# Mutating a minibinder against a RimJ/RimL acetyltransferase

The target is a RimJ/RimL family protein N-acetyltransferase from Actinomycetes.

Target sequence: MIWTVATATGRLVVREQLEPDDEPGLLELFAACDDWFEATTGGPSGPGDVQSLFYALPEGASFEDKRLFTIRDGEKIVGLIDAVLGHPHRTAVAVGLFLVAPSHRGRGVGAAVARVLLDEARESGLDTVTASAHNAWPPGQAFLRTLGFTVGPPAEPSGNRATAAGETPARRATLTLQP

Starting binder: MWKSPRDPEERYEAIREVIESFKERMKDSLSEEELEEIDEILEEMEENPGEDLLAYIFKLKEIFRRL

Predicted structure:
Amino acid sequence: MIWTVATATGRLVVREQLEPDDEPGLLELFAACDDWFEATTGGPSGPGDVQSLFYALPEGASFEDKRLFTIRDGEKIVGLIDAVLGHPHRTAVAVGLFLVAPSHRGRGVGAAVARVLLDEARESGLDTVTASAHNAWPPGQAFLRTLGFTVGPPAEPSGNRATAAGETPARRATLTLQP
Amino acid sequence: MWKSPRDPEERYEAIREVIESFKERMKDSLSEEELEEIDEILEEMEENPGEDLLAYIFKLKEIFRRL
């Protein structure tokens, strides 16, 4: 599916589904977001981080329920959303990543895109959205609160990132979708 | 970000597990031809462990798009 979203930076395109040809643009996006990667993982992004978009899942989730979205300004990828339908329960969706390039931050782009996608989720009959908010990345916590999420207490670091000492605590955030 | 291994060997095993789990969960929805295609992906992974692992995930996605 494709959405056109009017924003302060102009009309952006949100596209569901990634293609092999998107890998270079995703590498560029991740490199531009090294501030987020340094704060949340202790180091810069690498090619393995882009690869993980295509296969990484929360425990108990299924590959067929994974949904990937890009935010595009013309041909340039300026954001990425990684979500899993039906997790942690059948009427929920879990958001693993909501990333916006620095060039498009602080101007309401993330919120405008998020509201379009949240409306789609509600129209699809979903009642719950979960996300993670890292302690070391306050803009993420503020973003989720602006959208109406309740941000909970810190949890243990995410498991498959190899160093416990380098990973920062995240908070579970939850939004109940109202008809 | 979802959990993912940084060690190359662990990453190989994680991707292999994704493909195997997809095959098992979807086997009643997949044709004999599609099951054989997935088995060929797994065989190719074993024969080429240094290959670009993302290519195998895209092959799996192509099969899923047909469902």

Nothing here is measured: all structures and effects on binding are computed predictions.

## 1. F64S

Binder F64, in helix 3, rests against target E64. Does F64S strengthen binding?

Yes, predicted binding improves, and this variant becomes the parent, the best design so far and the base for further mutations. Serine only grazes target F63 and E64, so the gain may come from removing a bulky ring that suits the charged glutamate poorly.

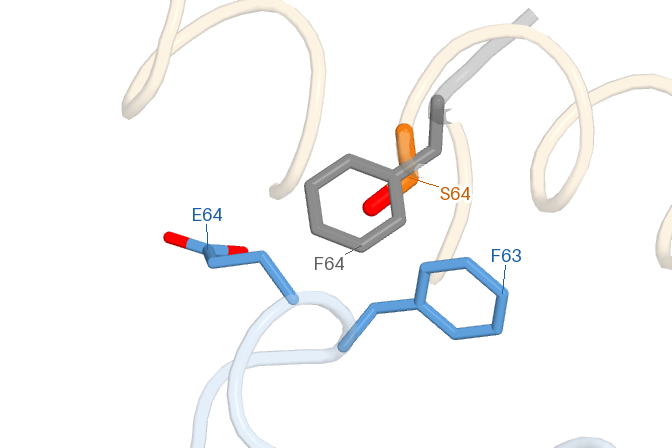
F64S beside target F63 and E64, with the old side chain gray, the new one orange and target residues blue. Each close-up shows one of several predicted models, with close polar atoms joined by dashes; the text goes by what most predictions agree on, which may be fewer bonds.

## 2. M26N

Binder M26, in helix 1, also lies against target E64. Is the M26N variant a poorer binder than the parent?

No, it is predicted to bind more strongly and becomes the parent. N26 hydrogen-bonds to target E64, while binder S64 settles against target F63. An amide that can donate a hydrogen bond probably suits the carboxylate better than methionine does.

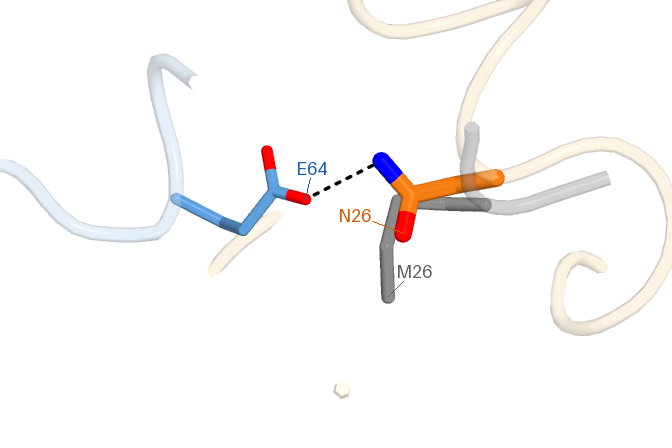
M26N beside target E64.

## 3. P5Y

Binder P5, in the N-terminal loop, only brushes target Y55. Should P5Y be considered a downgrade?

No, it is a predicted upgrade and is carried forward. Y5 lies against target Y55 and makes a backbone hydrogen bond to target S52, while binder S4 trades its contact with Y55 for a hydrogen bond to target D49. The ring's added contact plausibly helps, as may freeing the backbone from proline.

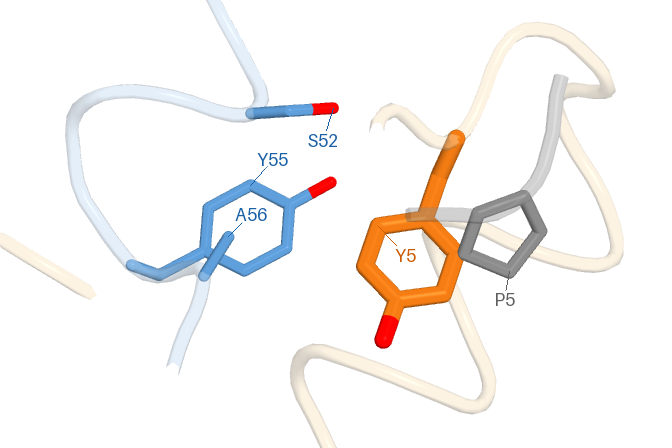
P5Y with target S52, Y55 and A56.

## 4. E17S

Binder E17, in helix 1, has no lasting contact with the target. What would happen if E17S were introduced?

Predicted binding hardly changes, so the parent stays. Serine makes no lasting contact either, which likely explains the indifference.

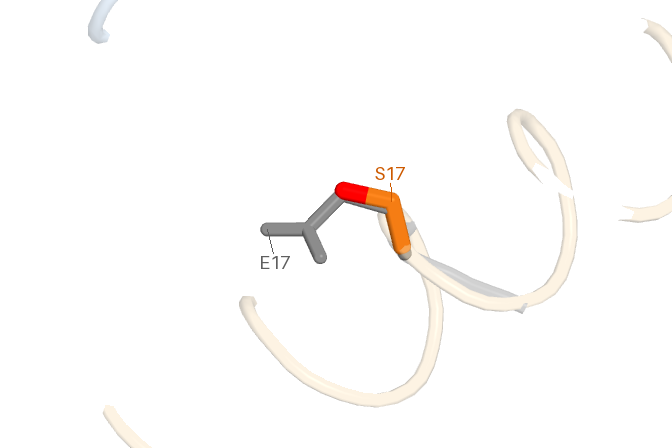
E17S, with no target residue near enough to draw.

## 5. L54H

Binder L54, in helix 3, sits against target Q51, F54 and Y55. Does L54H leave binding unchanged?

Essentially yes, in the model, and leucine is kept. Histidine retains target Q51 and F54 and hydrogen-bonds to target E23, but loses Y55. The polar gain may simply offset the lost packing.

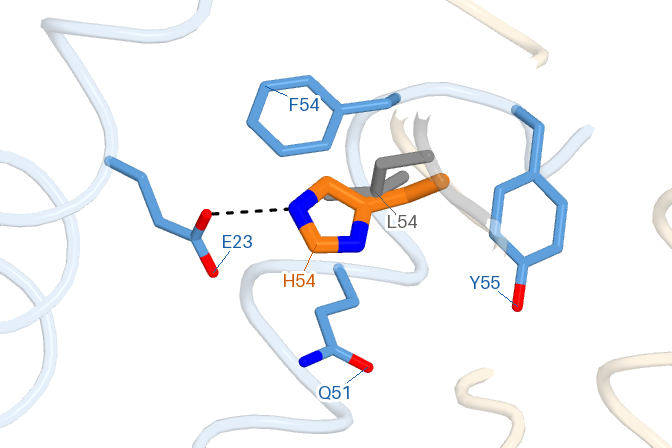
L54H among target E23, Q51, F54 and Y55.

## 6. I15W+K61F

Binder I15 in helix 1 touches target Y55, and binder K61 in helix 3 touches target F63. Does I15W+K61F give the target a stronger partner?

No, a weaker one is predicted, and both mutations are dropped. W15 reaches target Y55 and F63, and F61 reaches target F54 and F63, while binder L54 loses target Q51. Two added rings may crowd this aromatic patch, though neither can be blamed individually.

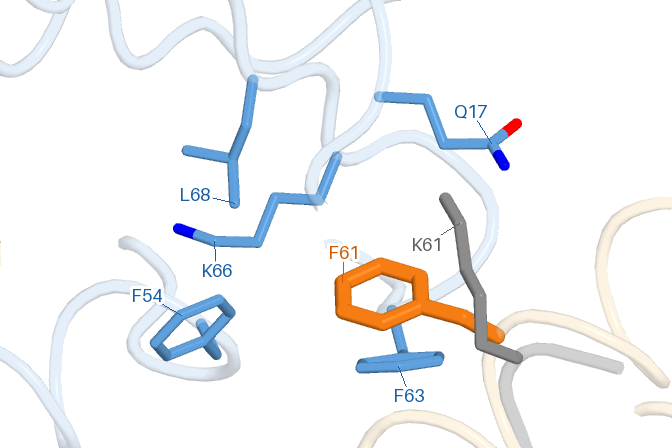
K61F with target Q17, F54, F63, K66 and L68.

## 7. K3A

Binder K3, in the N-terminal loop, skims target S52 and A56. Does K3A strengthen binding?

No, computed binding stays about the same, and the parent stands. Alanine touches target R161 instead. The lysine side chain apparently contributes little.

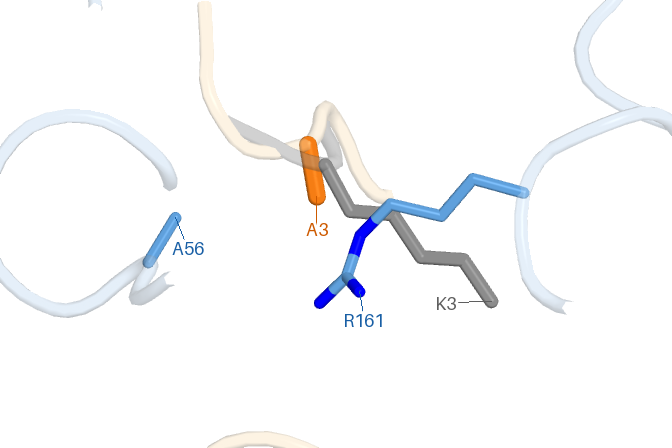
K3A near target A56 and R161.

## 8. R6K

Binder R6, in the same loop, forms a salt bridge with target D49. Does the R6K variant bind more poorly than the parent?

No, predicted binding is comparable, and arginine stays. Lysine preserves both the positive charge and the salt bridge, so it seems an even exchange.

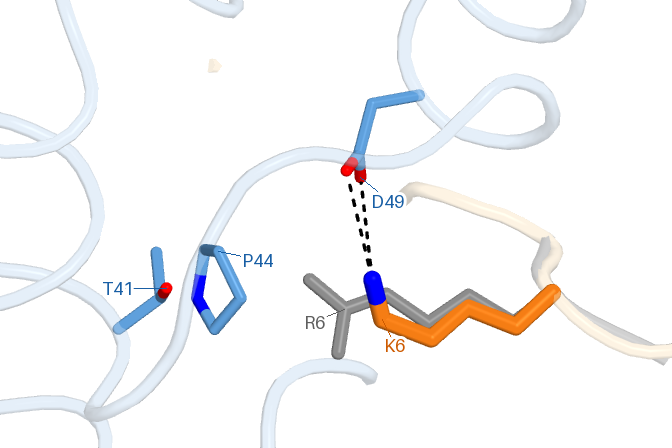
R6K with target T41, P44 and D49.

## 9. I15V+S64L

Binder I15 rests on target Y55, and binder S64 now rests on target F63. Is I15V+S64L a downgrade?

No, the model rates it an upgrade, and it becomes the parent. V15 keeps target Y55, and L64 lies against target E64. Binder A14 also meets target Y55, and binder Y5 reaches target A56. Valine may allow a closer approach, or leucine may fill space without phenylalanine's bulk, but the two effects cannot be separated.

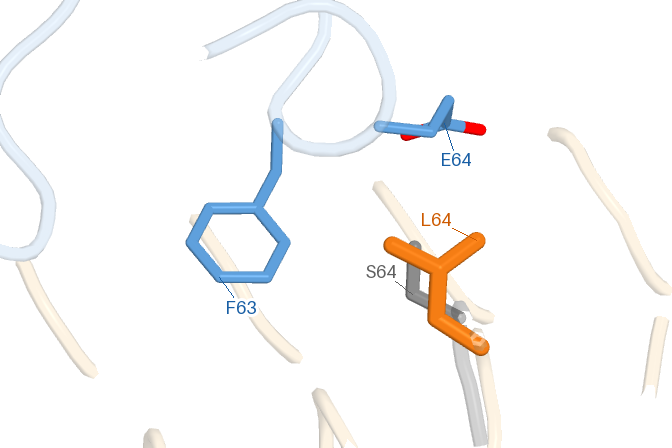
S64L beside target F63 and E64.

## 10. R6K

In this new parent, binder R6 still pairs with target D49. What would R6K do here?

Little change is expected, and arginine remains. This time lysine has no lasting contact with the target. Since the salt bridge disappears at no clear cost, it probably adds little.

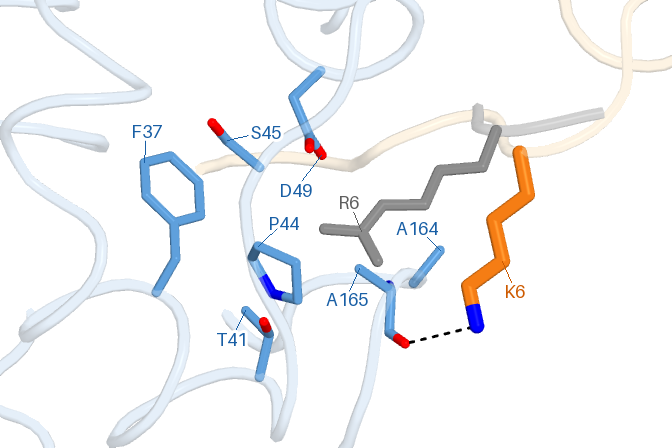
R6K with nearby target residues including F37, T41, P44 and D49.

## 11. R11H

Binder R11, in helix 1, lies against target G48. Does R11H leave binding unchanged?

Yes, the prediction is about level, and the parent is retained. Histidine keeps target G48 and hydrogen-bonds to target Y55, while binder R6 loses its salt bridge and binder L54 loses target Q51. These changes may cancel, or each may matter little.

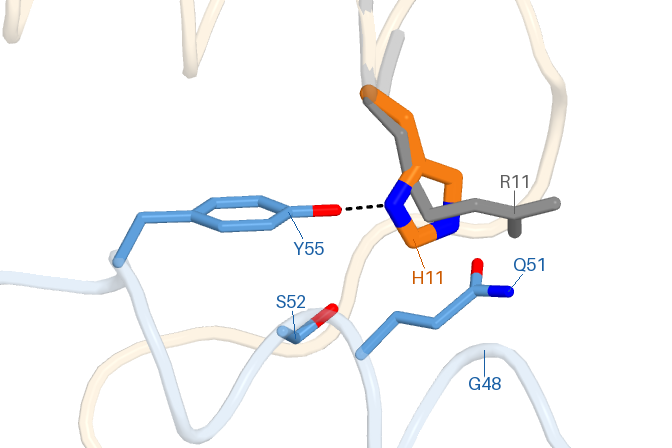
R11H with target G48, Q51, S52 and Y55.

## 12. R11Q

Binder R11 therefore still sits against target G48. Does R11Q make a stronger partner?

No, an equivalent one is predicted, and it is not adopted. Glutamine only brushes target G48, Q51 and Y55. Together with the histidine variant, this suggests that position 11 needs neither a positive charge nor close contact.

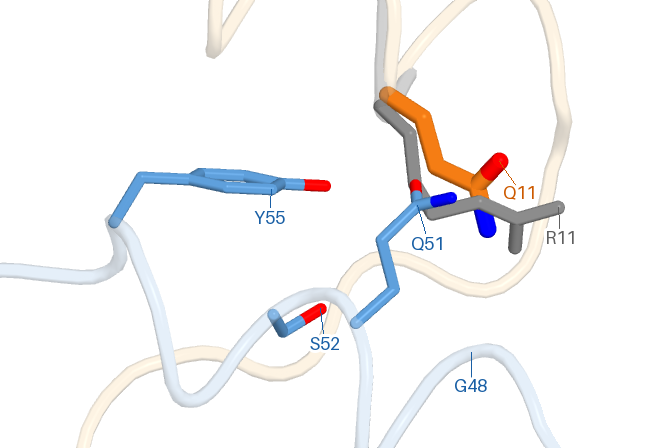
R11Q with target G48, Q51, S52 and Y55.

## 13. R65T

Binder R65, in helix 3, pairs with target E19 in the starting design but has no persistent contact in the parent. Does R65T strengthen binding?

No, modelled binding is about the same, so R65 stays. Threonine does not engage the target either, so there is probably little to gain or lose.

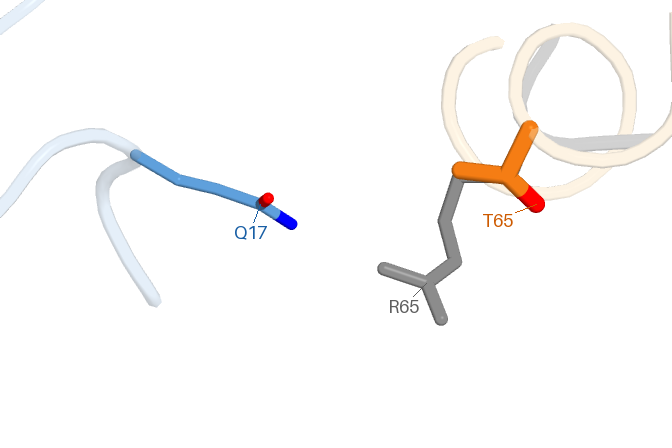
R65T near target Q17.

## 14. F22N

Binder F22, in helix 1, presses against target E64. Is the F22N variant a poorer binder than the parent?

Yes, it is predicted to bind more weakly and is discarded. Asparagine makes only glancing contact with target F63 and E64, and binder R25 loses its salt bridge to E64. The ring may both fill space and support that pairing. The amide that helps at position 26 finds no such hydrogen bond here.

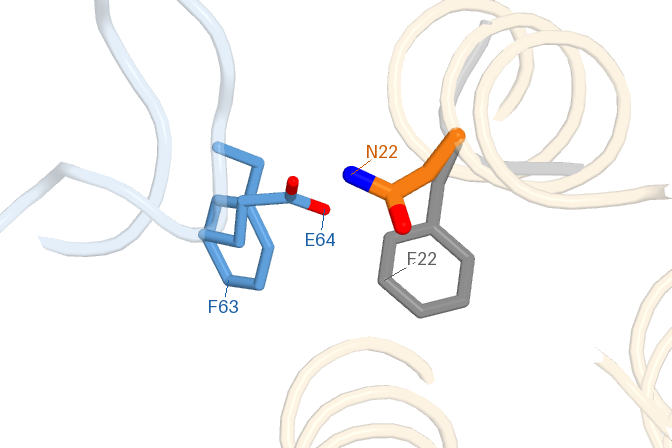
F22N beside target F63 and E64.

## 15. V18I

Binder V18, in helix 1, sits on target F63. Should V18I count as a downgrade?

No, it is predicted to be a lateral move, and valine stays. Isoleucine keeps target F63 and also reaches target L57. There seems to be room for one more carbon, but no clear reward.

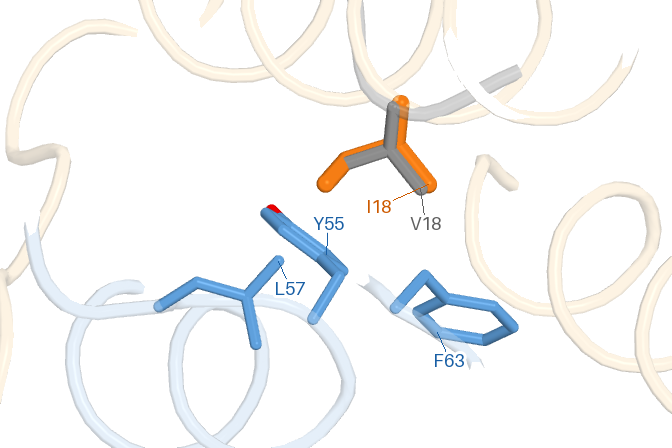
V18I with target Y55, L57 and F63.

## 16. Y5L

Binder Y5 lies against target Y55 and A56, and its backbone hydrogen-bonds to target S52. What would Y5L do to binding?

Binding is predicted to weaken, so tyrosine is kept. Leucine preserves the backbone hydrogen bond but loses both packing contacts, and binder A14 also loses target Y55. This suggests that tyrosine's side chain matters, beyond merely replacing proline.

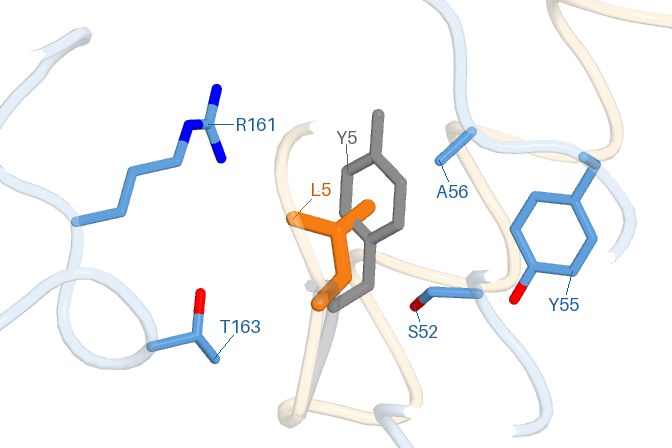
Y5L with target S52, Y55, A56, R161 and T163.

## 17. V15H+V18Y

In helix 1, binder V15 touches target Y55 and binder V18 touches target F63. Does V15H+V18Y leave binding unchanged?

No, predicted binding falls sharply, and the variant is rejected. The model cannot place the binder reliably, so no new contacts can be described. Two rings replacing compact valines may keep the helix from seating, but either mutation or both could be responsible.

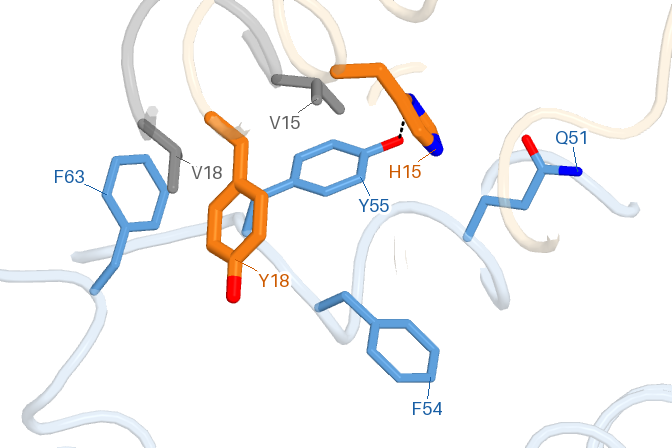
V15H+V18Y with target Q51, F54, Y55 and F63.

## The best design

The best design is variant 9, carrying P5Y+I15V+M26N+F64L relative to the start. Its predicted binding is far better than the starting binder's, and its interface is modelled with confidence.

Final binder: MWKSYRDPEERYEAVREVIESFKERNKDSLSEEELEEIDEILEEMEENPGEDLLAYIFKLKEILRRL

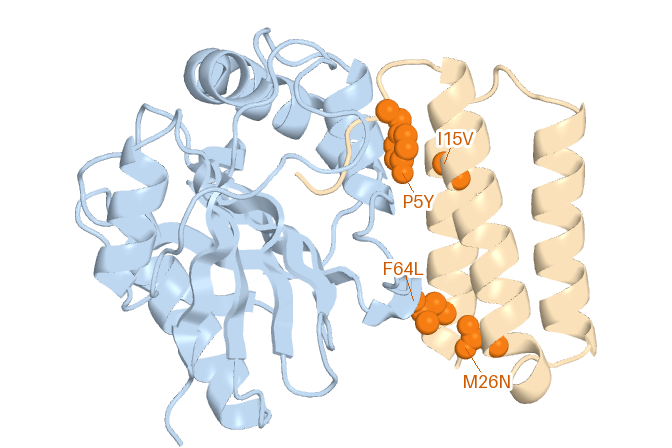
The final complex, with the target pale blue, the binder pale orange and side chains that differ from the start as orange spheres.

## What this target wants

The predictions favor a binder that combines an N-terminal anchor with two helices covering target F54, Y55 and F63. Binder M1 nestles among target F30, F37 and L97 and makes a backbone hydrogen bond with target G96. Binder W2 lies among target residues including L57, P58 and V84 and hydrogen-bonds to target D82. Neither is mutated here, so their importance is inferred from contacts alone. The same holds for binder I57, F58 and L60, which supply hydrophobic packing from helix 3.

Against target Y55 and F63, the predictions favor tyrosine at binder position 5 and compact aliphatic side chains at 15 and 18. Around target E64, they favor phenylalanine at 22 and hydrogen-bonding asparagine at 26, with binder R25 supplying a salt bridge. At binder position 64, serine beats phenylalanine, and leucine does well in combination with V15.

Binder positions 3, 6, 11, 17, 54 and 65 tolerate the substitutions tried, and an added contact is no guarantee of a predicted gain. The results argue against giving up the ring at 5 or 22, and against adding pairs of rings at 15 and 18 or at 15 and 61.